# Side-chain replacements in a minibinder against a four-helix bundle protein

The target was a four-helix bundle protein from Pseudomonadota.

Target sequence: MAIHTQLPIYRAAYALLDTVTDVVKNMPRDFKRTIGEKITIECIEIMVLVFRANVAADKSPHLAELLERLQVIELLLRLGMDKRLVARAAELSISI

Starting minibinder: MEEDVKRILKKLYFLGFLLAVMVVEDDDADEFSDEIIDEAMRWAEKLLIELAEDGEGSEKFERRVRRALRILRRLRRRRRRR

All structures and binding outcomes described here are computer predictions rather than measurements.

## The helices and loop facing target Leu63 to Glu74

The first mutant combined Leu19→Val, Asp27→Val, Trp43→Lys and Lys46→Arg. It was predicted to bind much more weakly than the starting design, which remained the baseline. In the binder's first helix, Leu19 had rested against target Ile9, Leu66, Leu67 and Leu70. In its second, Trp43 had covered target Leu70, Gln71 and Glu74, and Lys46 had formed a salt bridge with that glutamate. Binder Asp27, in the connecting loop, had no stable partner. The mutant could not be placed reliably, perhaps because it gave up too much nonpolar surface.

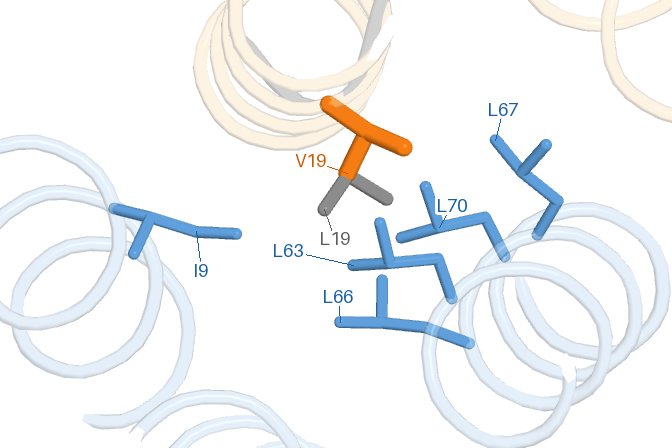
Leu19→Val, with the old side chain in gray, the new one in orange, and target Ile9, Leu63, Leu66, Leu67 and Leu70 in blue. Only one of the repeated predictions is pictured each time, with dashes for its possible hydrogen bonds; a bond that most other predictions lack is treated as absent in the text.

With Asp27→Leu, Phe32→Ser, Trp43→Thr and Lys46→Tyr, predicted affinity fell sharply. Small polar side chains replaced both the tryptophan and the loop phenylalanine, which had lain against target Ser60 and Leu63, and tyrosine could not supply the lysine's charge. No dependable complex emerged, and the effects could not be separated.

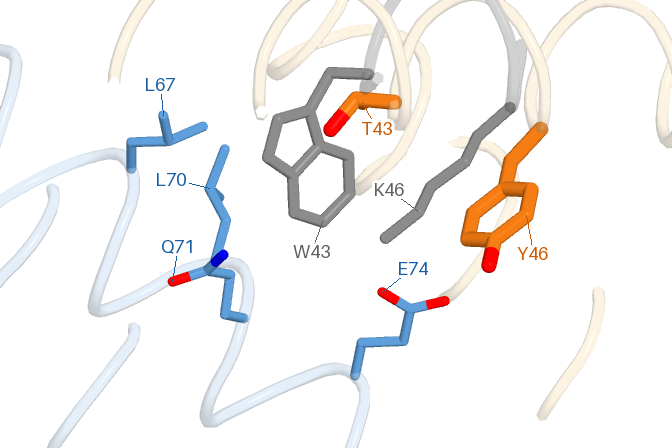
Trp43→Thr and Lys46→Tyr beside target Leu67, Leu70, Gln71 and Glu74.

Phe32→Leu alone was expected to reduce affinity. Leucine only grazed target Ser60 and Leu63, and new packing between binder Tyr13 and target Glu74 did not compensate. The loop position seemed to need the ring's reach as well as its hydrophobicity.

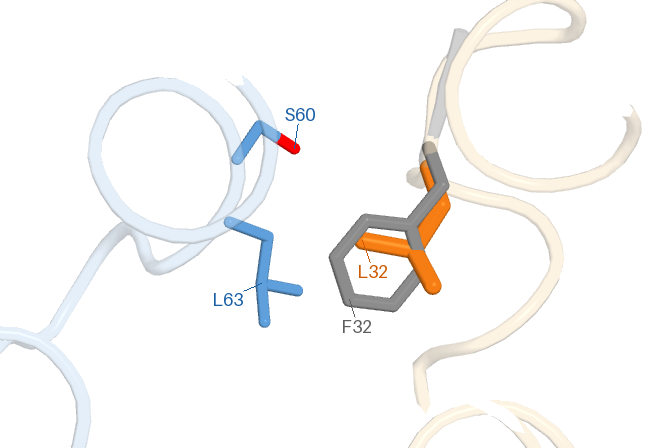
Phe32→Leu beside target Ser60 and Leu63.

Leu15→Met, in the first helix, left predicted affinity essentially unchanged and was not kept. Methionine preserved the contacts with target Ala12, Ala13 and Leu70 and also reached Ile9. This nonpolar patch apparently accepted either side chain.

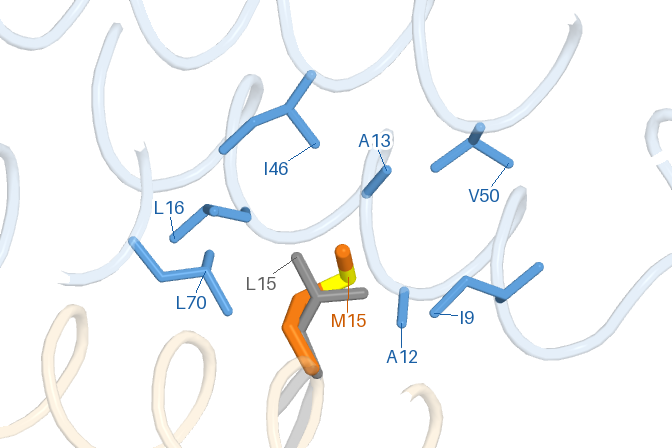
Leu15→Met among target Ile9, Ala12, Ala13 and Leu70.

Trp43→Asn was disfavored by the calculation. The broad indole had spanned target Leu70, Gln71 and Glu74, whereas asparagine merely brushed Leu67. Binder Tyr13 gained packing against target Glu74, while binder Lys46 came near the like charge of target Arg78. Lost coverage of the target helix was the likeliest cost.

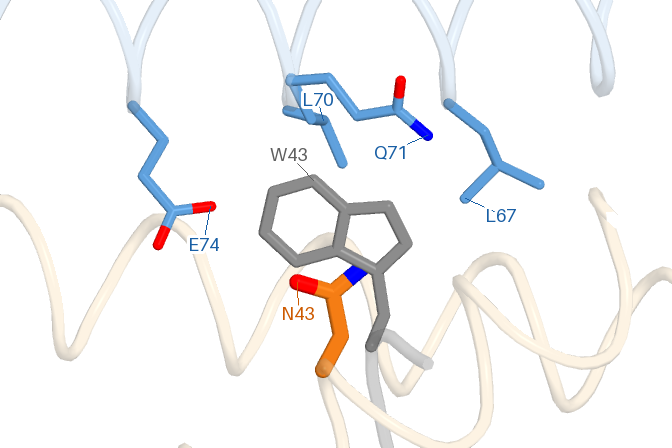
Trp43→Asn opposite target Leu67, Leu70, Gln71 and Glu74.

## The first helix and its flanking contacts

The mutant carrying Asp4→Asn, Ile8→His, Leu12→Tyr and Phe32→Tyr was predicted to bind far more weakly. Binder Asp4 had touched target Val23, binder Ile8 had nestled among target Val20, Val23 and Leu77, and binder Leu12 had met target Leu16, Leu70, Ile73 and Glu74. Rigid, partly polar rings may have fitted this largely aliphatic surface poorly, but no trustworthy arrangement was found, and the loop had changed too.

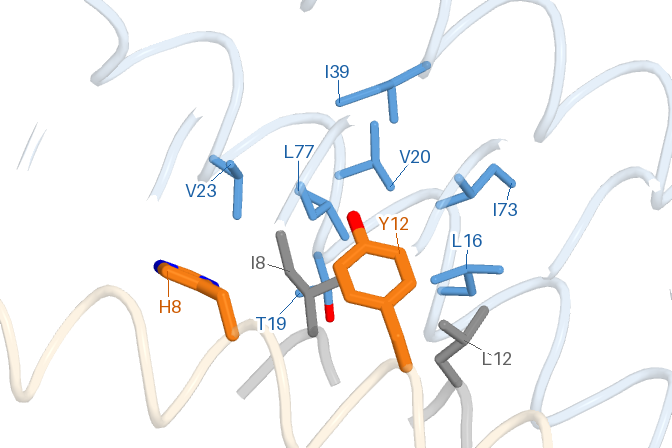
Leu12→Tyr and Ile8→His near target Leu16, Val20, Val23, Ile73 and Leu77.

Together, Lys11→Tyr, Leu18→Ala, Val21→Tyr and Glu39→Leu were expected to reduce affinity greatly. In the baseline, binder Lys11 lay along target Ala15, Leu16 and Thr19, binder Leu18 covered target Pro8 and Ile9, and binder Glu39 hydrogen-bonded to target Gln71. Binder Val21 had no lasting contact. The mutant's placement was uncertain, though shortening the leucine and removing the hydrogen-bonding group were plausible costs.

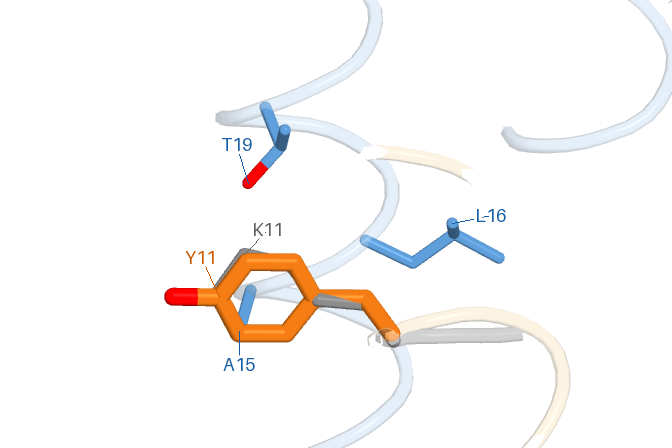
Lys11→Tyr beside target Ala15, Leu16 and Thr19.

Glu2→Ser, Leu15→Met, Glu39→Arg and Lys46→Trp were strongly disfavored as a set. Serine lost a glancing contact with target Met81, methionine packed as it had alone, and arginine kept the hydrogen bond to target Gln71. Tryptophan lay against target Glu74 but could not form the salt bridge. Although binder Trp43 gained target Leu67, binder Val5 and Leu9 lost target Leu77, and binder Met1 lost target Arg84. The missing charge pair and the loosened start of the first helix may both have mattered.

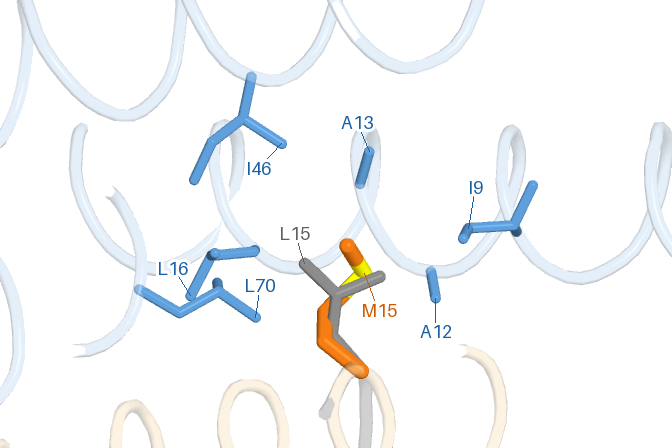
Leu15→Met near target Ile9, Ala12, Ala13, Leu16 and Leu70.

## The connecting loop and neighboring helical positions

Predicted affinity for the mutant with Met22→Phe, Asp27→Ile, Glu39→Met and Trp43→Lys fell steeply. Binder Met22 had only skimmed target Ile9, Lys59 and Leu63, while binder Glu39 and Trp43 had both engaged target Gln71. No convincing complex was obtained. Losing the tryptophan probably contributed, given its earlier single replacement.

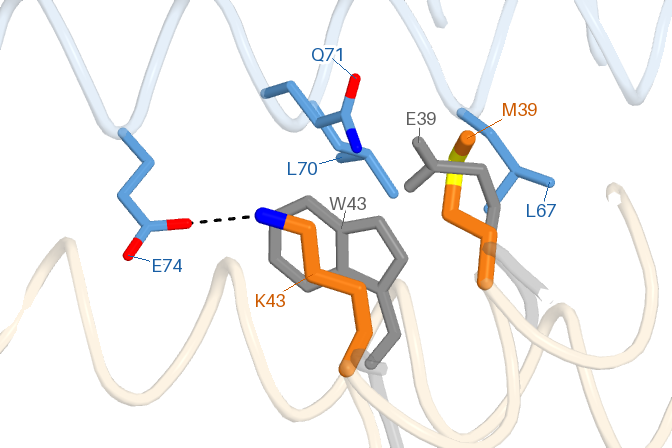
Trp43→Lys and Glu39→Met facing target Leu67, Leu70, Gln71 and Glu74.

A mutant with Ile8→Met, Leu18→Gln, Glu25→Phe and Glu31→Pro was predicted to bind about as tightly as the baseline and was not carried forward. Methionine retained target Val20, Val23 and Leu77, and glutamine retained target Pro8 and Ile9 while adding Ala12. Proline, like the glutamate before it, hardly reached target Ser60. Phenylalanine gave up a hydrogen bond to target His4, binder Leu19 lost target Leu66, and binder Phe32 lost target Ser60. These changes were either minor or offset one another.

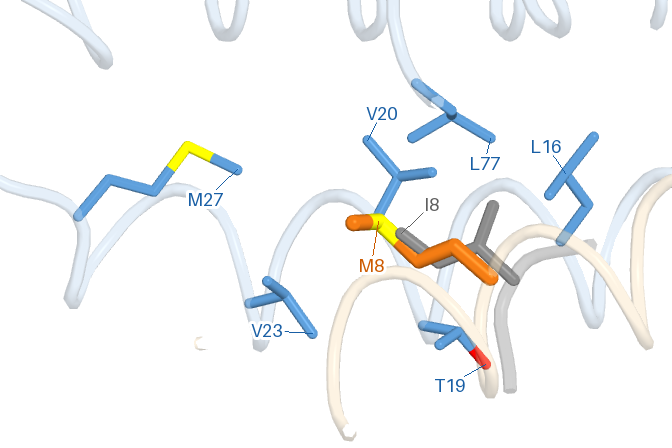
Ile8→Met among target Val20, Val23, Met27 and Leu77.

Asp27→Gln was expected to reduce affinity. Neither loop side chain held a steady contact with the target. Elsewhere, binder Met1 gained packing with target Gly80 and binder Tyr13 with target Glu74, so the contacts did not explain the decline.

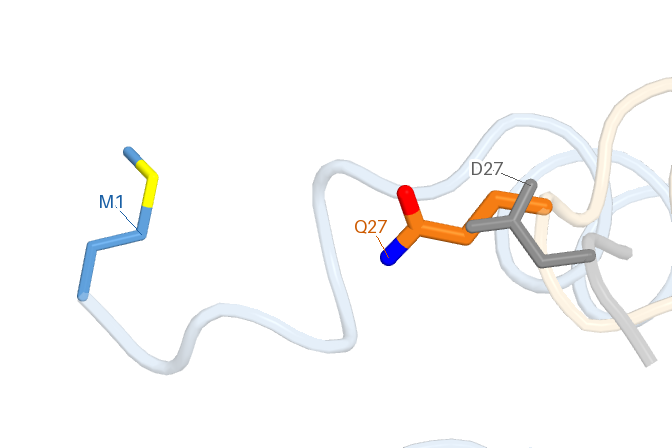
Asp27→Gln shown with the target's Met1.

Asp27→Phe also lowered predicted affinity, even though the ring settled against target Lys59 and Leu63. Since both a polar and an aromatic replacement were disfavored, the aspartate may have helped through its charge or its influence on loop shape.

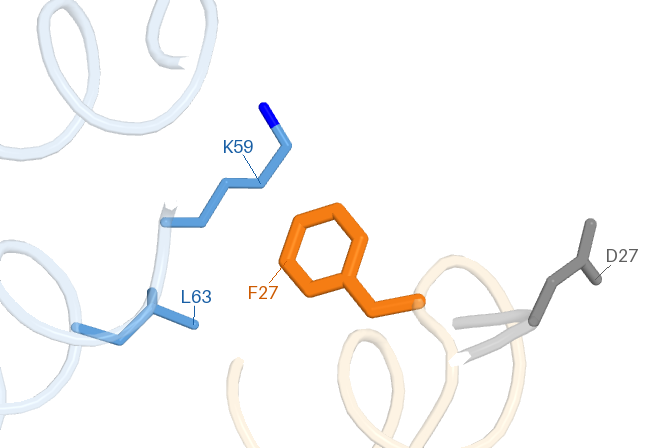
Asp27→Phe near target Lys59 and Leu63, with the old binder overlaid on the new pose.

## The helical faces around target Leu70 and Glu74

Gly16→His was predicted to weaken binding severely. This first-helix glycine had made only slight contact with target Leu70, and the mutant had no reliable position on the target. There was probably little room for a ring, whether against the target or within the binder itself.

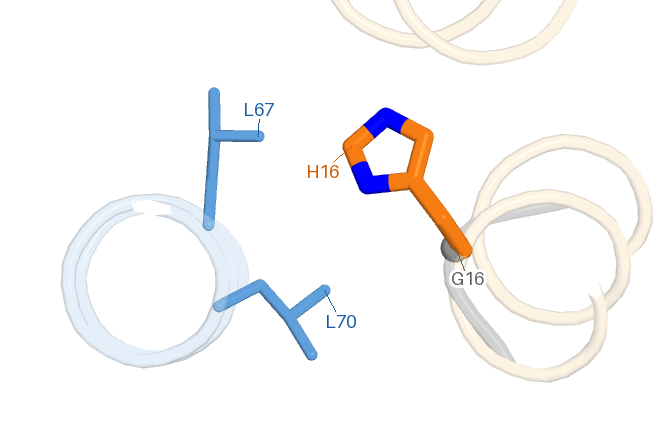
Gly16→His beside target Leu67 and Leu70.

The combination of Glu2→Asp, Leu18→Ile, Ile36→Val and Trp43→Arg was heavily disfavored by the calculation. The first three were conservative, although valine shortened a second-helix side chain that had met target Ser60 and Ala64. Exchanging the indole for a charged group was the most obvious suspect, but it was not isolated, and the complex was too uncertain to interpret.

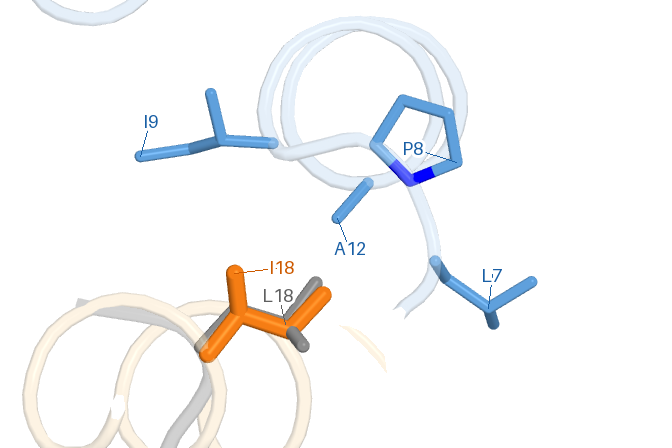
Leu18→Ile near target Leu7, Pro8, Ile9 and Ala12.

Arg42→Tyr was expected to enhance affinity, and this mutant became the baseline. The second-helix arginine had scarcely reached target Gln71, whereas tyrosine packed against target Glu74 and hydrogen-bonded to it. A rigid ring bearing a hydroxyl appeared to suit that glutamate. The gain came even though binder Glu39 lost its hydrogen bond to target Gln71 and binder Lys46 now lay near target Arg78.

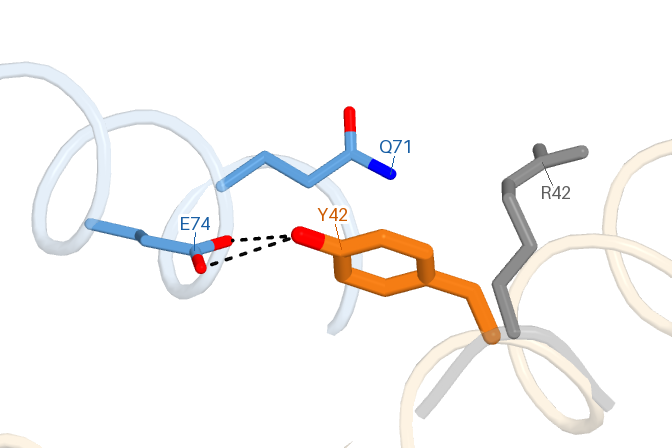
Arg42→Tyr beside target Gln71 and Glu74.

On this baseline, Leu12→Lys caused a large fall in predicted affinity. The leucine had sat among target Leu16, Leu70, Ile73 and Glu74, and no credible binding arrangement remained. Burying a charge among nonpolar side chains probably cost more than the nearby glutamate could repay.

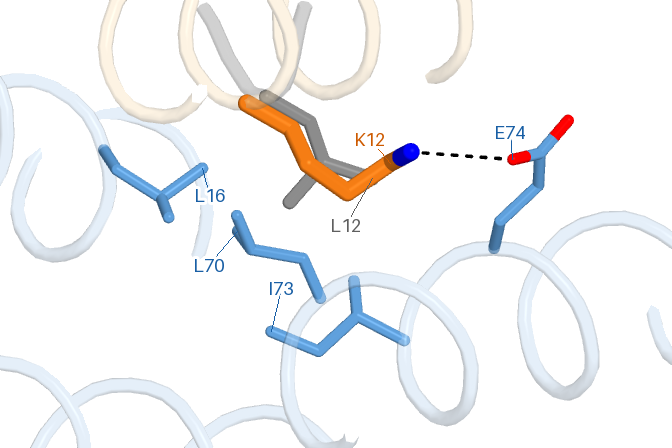
Leu12→Lys among target Leu16, Leu70, Ile73 and Glu74.

The Lys46→Glu mutant was predicted to bind much more weakly. Lysine had paired with target Glu74 while lying near the positive target Arg78. Reversing its charge might have suited the arginine, but it probably turned attraction to the glutamate into repulsion. The mutant could not be positioned well enough to confirm this.

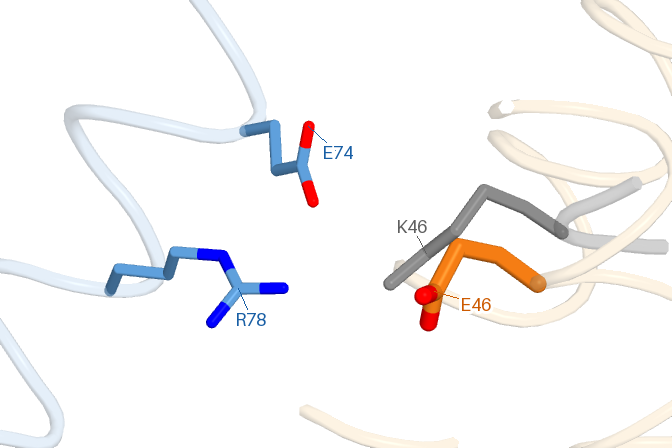
Lys46→Glu opposite target Glu74 and Arg78.

With Lys11→Gln, Leu19→Ile, Asp28→Asn and Glu50→Ala, predicted affinity rose, and all four were kept. Glutamine still lay against target Leu16 and Thr19, and it added hydrogen bonds to Thr19 and the backbone of Ala15. Isoleucine retained target Leu66, Leu67 and Leu70 but lost Ile9. Binder positions 28 and 50 had no stable target partners before or after. Binder Leu12 lost target Leu16, and binder Leu15 lost target Ala12. The new hydrogen bonds offered a plausible explanation, but no replacement could be credited individually.

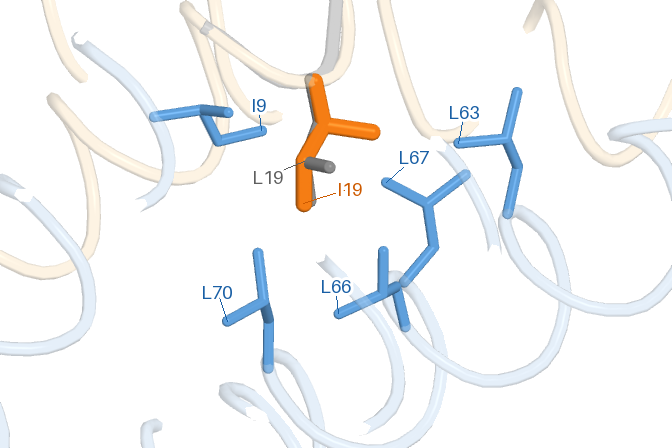
Leu19→Ile near target Ile9, Leu63, Leu66, Leu67 and Leu70.

## The whole interface

The best design overall carried Lys11→Gln, Leu19→Ile, Asp28→Asn, Arg42→Tyr and Glu50→Ala, and was predicted to bind far more tightly than the starting design.

Final sequence: MEEDVKRILKQLYFLGFLIAVMVVEDDNADEFSDEIIDEAMYWAEKLLIALAEDGEGSEKFERRVRRALRILRRLRRRRRRR

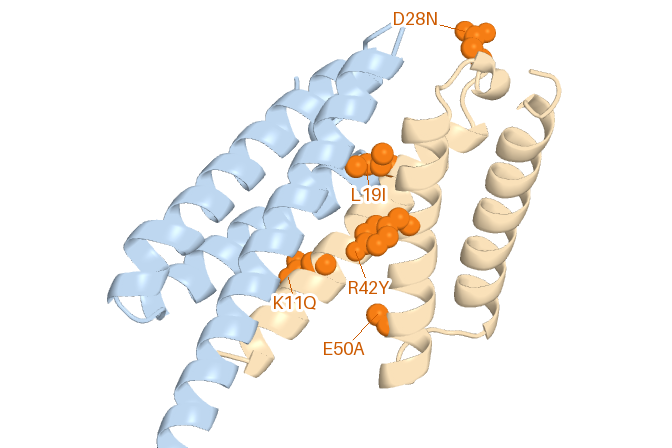
The final complex, with the target in pale blue, the binder in pale orange and the side chains that differ from the start as orange spheres.

In this confidently modelled complex, a nonpolar stripe on the binder's first helix carried much of the interface. Binder Val5, Ile8, Leu9, Leu12, Leu15, Ile19 and Met22 followed the target from Met81 and Leu77 past Leu70 to Ile9 and Leu63. The predictions favored keeping this stripe aliphatic, with methionine tolerated at position 15 and, in combination, at 8. They also favored large aromatic side chains at binder positions 32 and 43.

Along the polar edges, the predictions favored tyrosine at binder position 42, which joined binder Tyr13 in hydrogen-bonding to target Glu74, and a set of replacements that placed binder Gln11 beside target Thr19. Lysine was much preferred to glutamate at binder position 46, although its salt bridge was no longer evident in the final complex.

The calculations argued against a buried charge at binder position 12, a bulky ring at 16, smaller side chains at 32 or 43, and replacing Asp27, even where doing so added contact with the target.